# Substitutions in a minibinder against bacterial PurS

The starting design was a helical minibinder of 94 residues, set against PurS, a subunit of the bacterial purine biosynthesis enzyme phosphoribosylformylglycinamidine synthase.

Target: MSDTAATVTTITAKVFVTLKPSVFDPQGNTIGEALLSMGYGAVEDVRQGKYFELTVRAGSSDEARRLAEEIADRLLANPVIESYRVEVASDKDAA

Starting design: SALAREAARGMSEEEAEELAERIIEIMREMAEEIGSDVRLGGMTAEEYVERFKEQVEEIRKEVKDPEAFASFLIDYGAQFIDVLKIMLLIKRNQ

This is the structural model for those sequences.
Amino acid sequence: MSDTAATVTTITAKVFVTLKPSVFDPQGNTIGEALLSMGYGAVEDVRQGKYFELTVRAGSSDEARRLAEEIADRLLANPVIESYRVEVASDKDAA
Amino acid sequence: SALAREAARGMSEEEAEELAERIIEIMREMAEEIGSDVRLGGMTAEEYVERFKEQVEEIRKEVKDPEAFASFLIDYGAQFIDVLKIMLLIKRNQ
């Protein structure tokens, strides 16, 4: 007997939202300057961002990723100044 | 952000420009109180305001949709205002 509940699982999609490279990051700037004054000259830049974890019911990692990308595009990232990327464990890796 | 997008929904070009002016005025009022003797991130409050204005002008050239423009103003402006608030705290604790 096929178990329909086993084909839909709870998957965590991680969404990383950052300012586009050309956009000045005022908060990252304050952190970067503090690091320079503390002697961490090897740090050339600091960019601050937002992190979200979406807990979703989906039949696959691909489905979870597509949903998270849609949500990020419509709600979590401001497309004028921000970029996003999504990480979801693949079905192959998710034993 | 979702809040910025909802706040910007339905804004006309005229309303978005008024919003830009209001946000910049808020920043100038903060910079006036902070003065030039407080620096954070190697910059004065006035320099933060000028960098924000420069980004607004660049985005104005690229984005013609007033809702998108207003949403940008709210999201990006909030990031600058957060820095300016810290600078105000520094000033007031001198």

Binder helices 3 and 4 lay across two target stretches, V23 to T30 and N78 to I81. A binder loop reached target N29 and T30, while helix 1 met the target around R74 and L75. All structures and substitution effects here came from computational prediction, with nothing measured.

## 1. D82P

D82P was predicted to strengthen binding and gave the new working design. Both residues only grazed target Q27 from helix 4, but binder Q79 now rested on target P26. Proline removes a charge and restricts the backbone, which may have settled this part of the helix against the target.

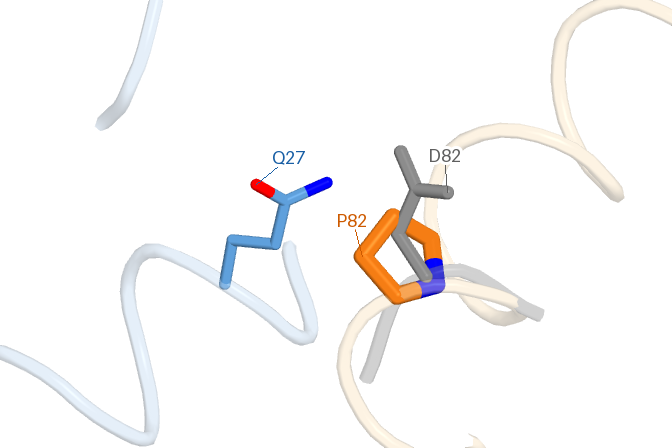
D82P beside target Q27, with the old side chain gray, the new one orange and target residues blue. The close-ups each come from a single predicted structure, whose polar contacts are dashed; some don't hold up in repeat predictions, and the text doesn't count them.

## 2. F72T

Computed binding went up with F72T, which was carried forward. The helix 4 phenylalanine had packed against target V80 and I81. Threonine kept those contacts and also touched and hydrogen-bonded to target N78, while binder S71 lost its bonds to that residue. Binder I59 gained contact with target I81, and binder Y76 with target L19. A small side chain offering both a methyl and a hydroxyl seemed to suit this partly polar spot.

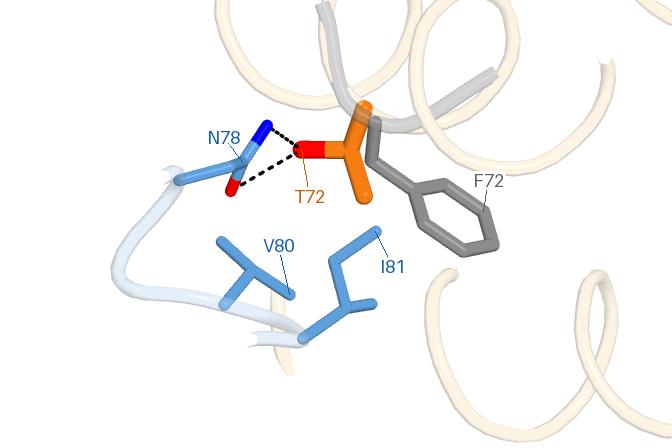
F72T with target N78, V80 and I81.

## 3. Q79L

Q79L was predicted to be harmless but no help, so the working design stayed. Leucine kept this helix 4 position's contact with target P26 and its backbone hydrogen bond to target Q27, and it reached target L19. Binder Y76 lost L19, however, and binder I59 lost target I81, perhaps offsetting the gain.

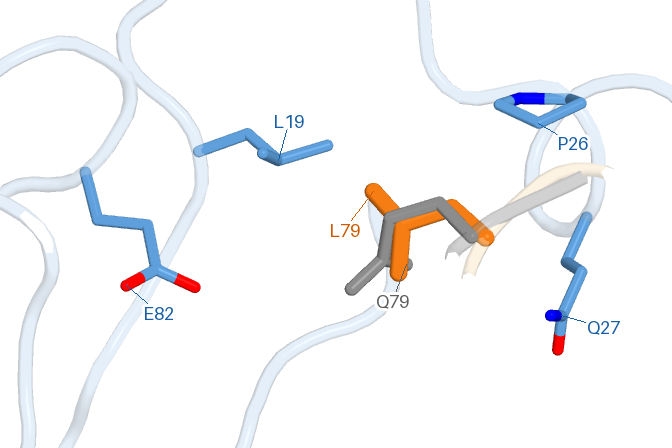
Q79L with target L19, P26, Q27 and E82.

## 4. Q55T+F80M

Q55T+F80M was a far poorer predicted binder and was dropped. In helix 3, the shorter threonine gave up glutamine's contact with target V23. In helix 4, methionine still met target F24 and P26, though without a flat ring to lay against them. Binder P82 also lost touch with target Q27. Either substitution could have been responsible.

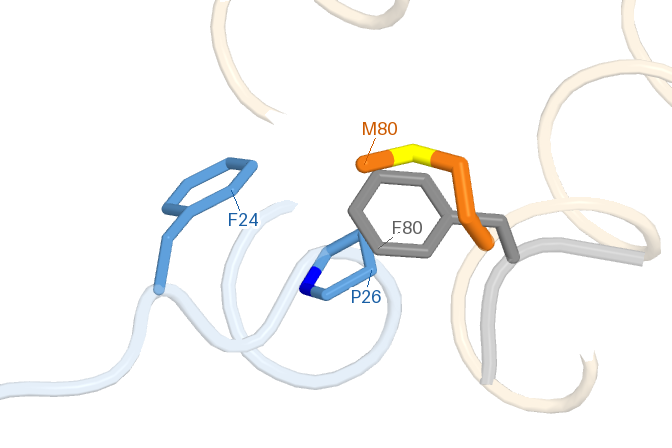
F80M with target F24 and P26.

## 5. I86V

I86V left computed binding about the same and was not kept. Neither side chain made lasting contact with the target from this helix 4 position, so removing a methyl group probably mattered little.

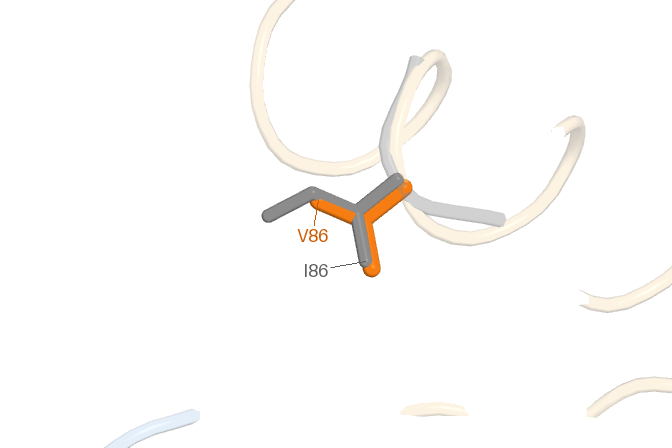
I86V, with no target residue close enough to draw.

## 6. I59Q

I59Q was predicted to weaken binding and was discarded. Isoleucine in helix 3 had sat against target V80 and I81, whereas glutamine only brushed them. A polar amide was probably a poor partner for these hydrocarbon side chains.

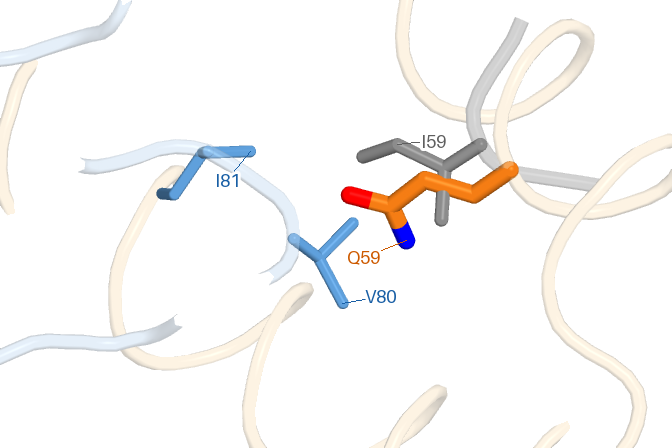
I59Q with target V80 and I81.

## 7. A2M+R51W

Computed binding went down with A2M+R51W, and the pair was set aside. Methionine in helix 1 still touched target L75, and tryptophan in helix 3 still touched target F24. Elsewhere, binder Q55, I59 and Y76 lost target V23, I81 and L19, respectively. The extra bulk may have shifted the binder, though the two effects could not be separated.

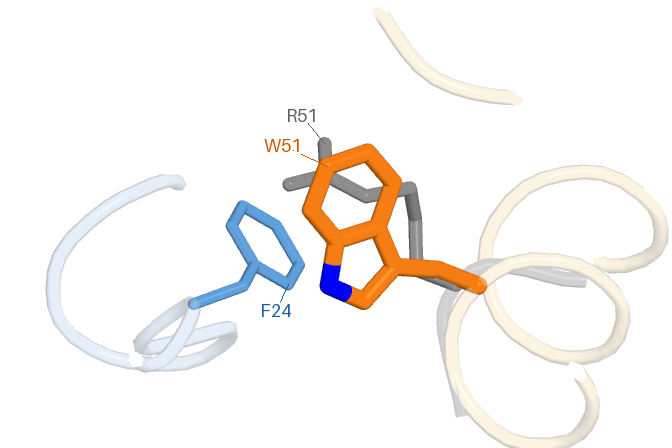
R51W with target F24.

## 8. Y48W

Y48W was predicted to be very harmful and was rejected. Tyrosine in helix 3 had covered target F24 and P26 while hydrogen-bonding to target N29. Tryptophan kept the packing but lost that bond. Binder Q79 and P82 also let go of target Q27, and binder Y76 of target L19, suggesting that the larger ring disturbed the surrounding fit.

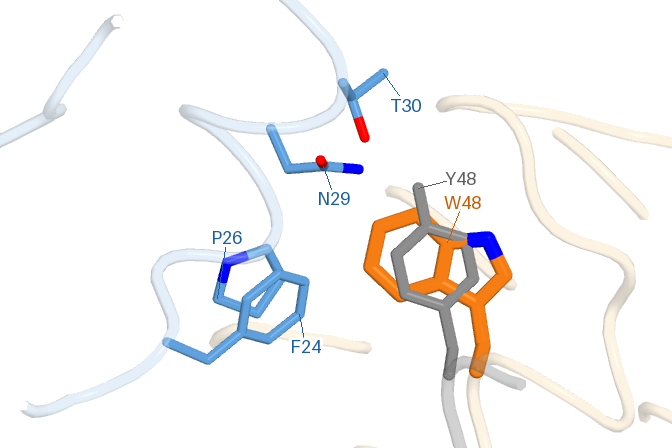
Y48W with target F24, P26, N29 and T30.

## 9. G41Y

The G41Y design was predicted to bind much worse and was not kept. The loop glycine had made a backbone hydrogen bond to target N29. Tyrosine lost it and lay against target T30, E33 and A34 instead. Glycine allows close approach and unusual backbone angles, and the new packing apparently could not replace that.

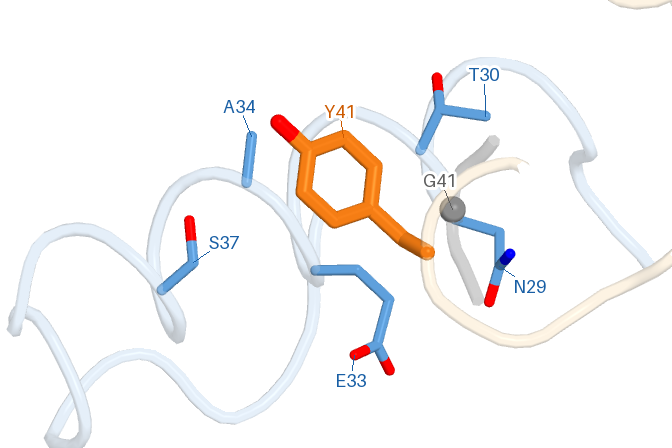
G41Y with target N29, T30, E33, A34 and S37.

## 10. R5M

R5M made little difference to computed binding, so the working design stood. The helix 1 arginine had hydrogen-bonded to the backbone of target R74, which methionine only skimmed. That bond seemed to contribute little.

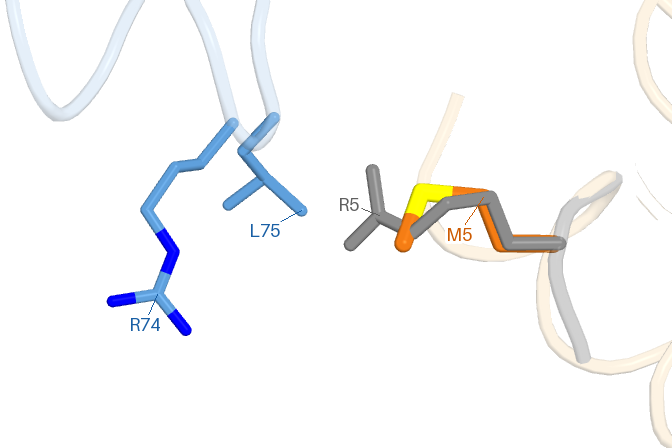
R5M with target R74 and L75.

## 11. V63S+Y76K

Computed binding fell sharply with V63S+Y76K, which was discarded. Binder V63, in a loop, had touched target V80. Binder Y76, in helix 4, had packed against target L19, V23 and I81 and hydrogen-bonded to the target F24 backbone. The model could not place the new design reliably, leaving its contacts unknown. Putting a hydroxyl and a charge against hydrophobic surface was a plausible cause, but neither substitution was tested alone.

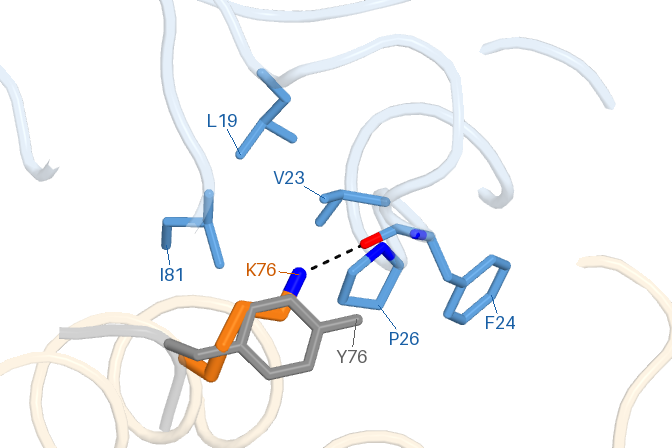
Y76K with target L19, V23, F24, P26 and I81.

## 12. A2Q

A2Q was predicted to be neutral and was not adopted. Glutamine made only glancing contact with target L75, where alanine had packed, while binder R5 gained a hydrogen bond to that residue's backbone. This end of helix 1 appeared tolerant.

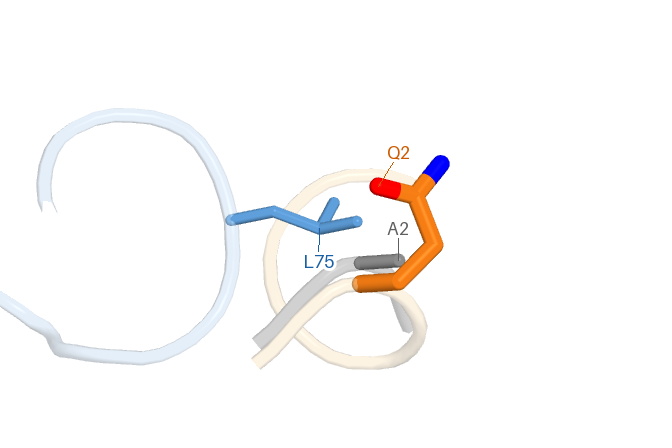
A2Q with target L75.

## 13. L40F+Y48I

L40F+Y48I was a poorer predicted binder and was dropped. Phenylalanine kept the loop's contact with target T30, but isoleucine held none of tyrosine's contacts with target F24, P26 and N29. Binder P82 and V83 also lost target Q27 and T30, respectively. As in design 8, the tyrosine's bond to N29 was gone, although L40F may have contributed here.

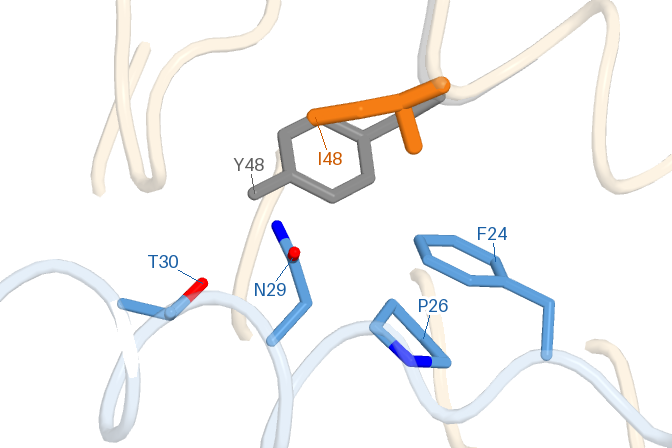
Y48I with target F24, P26, N29 and T30.

## 14. M43L+R51K

Computed binding held roughly steady with M43L+R51K, and the working design was retained. The loop leucine only brushed target F24 and N29, where methionine had packed on F24. Lysine in helix 3 met F24 as arginine had, probably because both offer a long aliphatic stem.

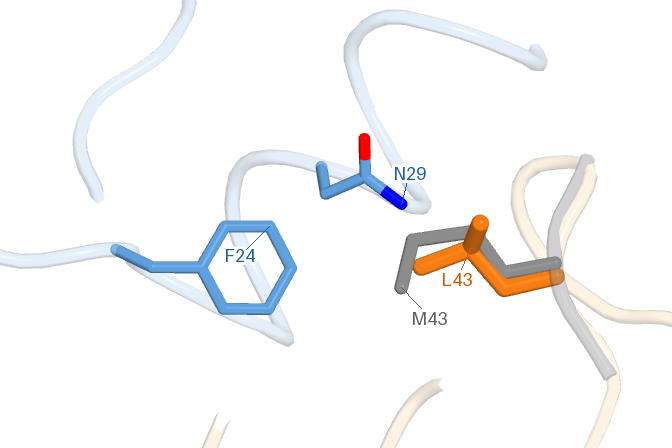
M43L with target F24 and N29.

## 15. Y76I

Y76I was predicted to be harmful and was rejected. Isoleucine kept target I81 but lost target L19, V23 and the hydrogen bond to the F24 backbone. Binder Q55 bonded to that backbone instead and left V23, while binder I59 lost I81 and binder T72 stopped packing on target N78. Hydrophobicity alone seemed insufficient without tyrosine's reach and hydroxyl.

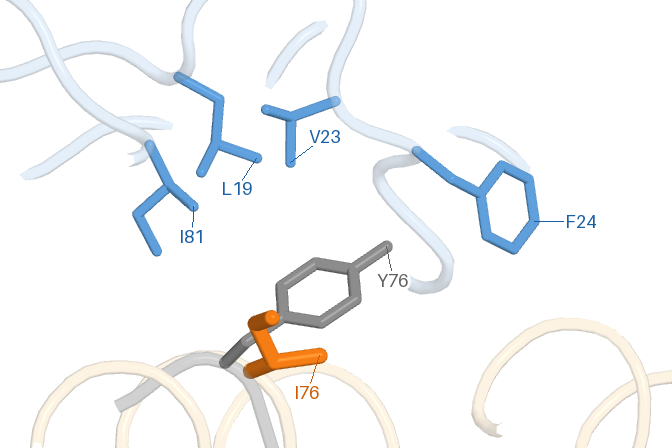
Y76I with target L19, V23, F24 and I81.

## 16. V49I+A68L

V49I+A68L was a better predicted binder and became the working design. Position 49 in helix 3 stayed clear of the target. In helix 4, leucine reached target V80, which alanine had not. That added hydrophobic contact was the likelier explanation, though V49I could have helped by firming up the binder itself.

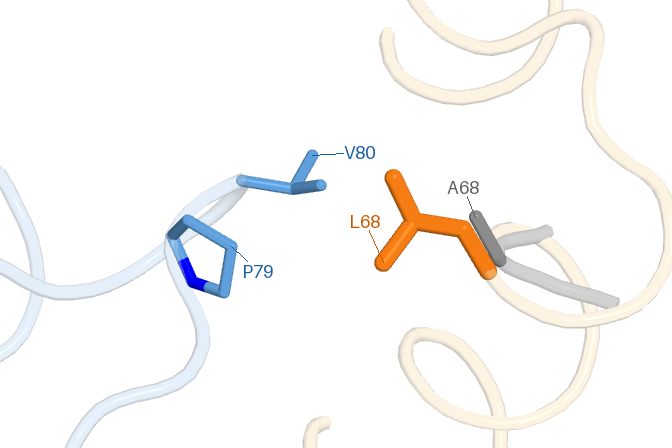
A68L with target P79 and V80.

## 17. Q79L

On the updated working design, Q79L left computed binding essentially unchanged and was not kept. Leucine retained target P26 and the backbone bond to target Q27, trading glutamine's other hydrogen bond to Q27 for contact with target L19. Binder L68 gained target P79, while binder P82 lost Q27. The exchanges appeared to balance.

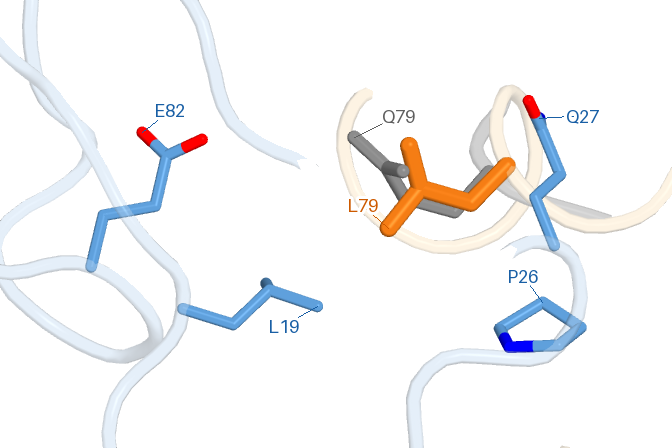
Q79L with target L19, P26, Q27 and E82.

## The final design and what the target wants

Design 16, carrying V49I+A68L+F72T+D82P, was the best overall. It was predicted to bind far better than the starting design, with a confidently modelled interface.

Final design: SALAREAARGMSEEEAEELAERIIEIMREMAEEIGSDVRLGGMTAEEYIERFKEQVEEIRKEVKDPELFASTLIDYGAQFIPVLKIMLLIKRNQ

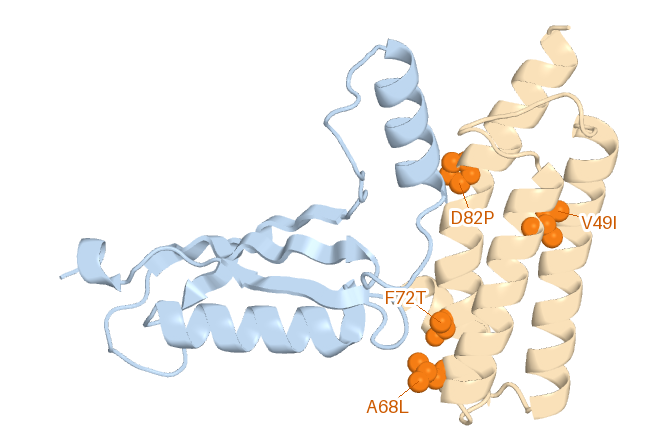
The whole final complex, with the target pale blue, the binder pale orange and side chains that differ from the start as orange spheres.

The predictions favored hydrophobic cover for target V80 and I81, supplied by binder I59, V63 and L68, with a small threonine at 72 that also bonded to target N78. Around target V23, F24 and P26, they favored tyrosines at binder positions 48 and 76, each combining ring packing with a hydrogen bond. They also favored glycine at 41, close against target N29, and proline over aspartate at 82. Binder Q55 and F80 looked worth keeping, though they were only changed together.

Binder positions 2, 5, 79 and 86 tolerated some change, as did 43 and 51 with conservative replacements. The predictions argued against polar side chains facing the V80 and I81 patch at 59, against replacing either interface tyrosine, and against bulk at 41, even when it brought new contacts.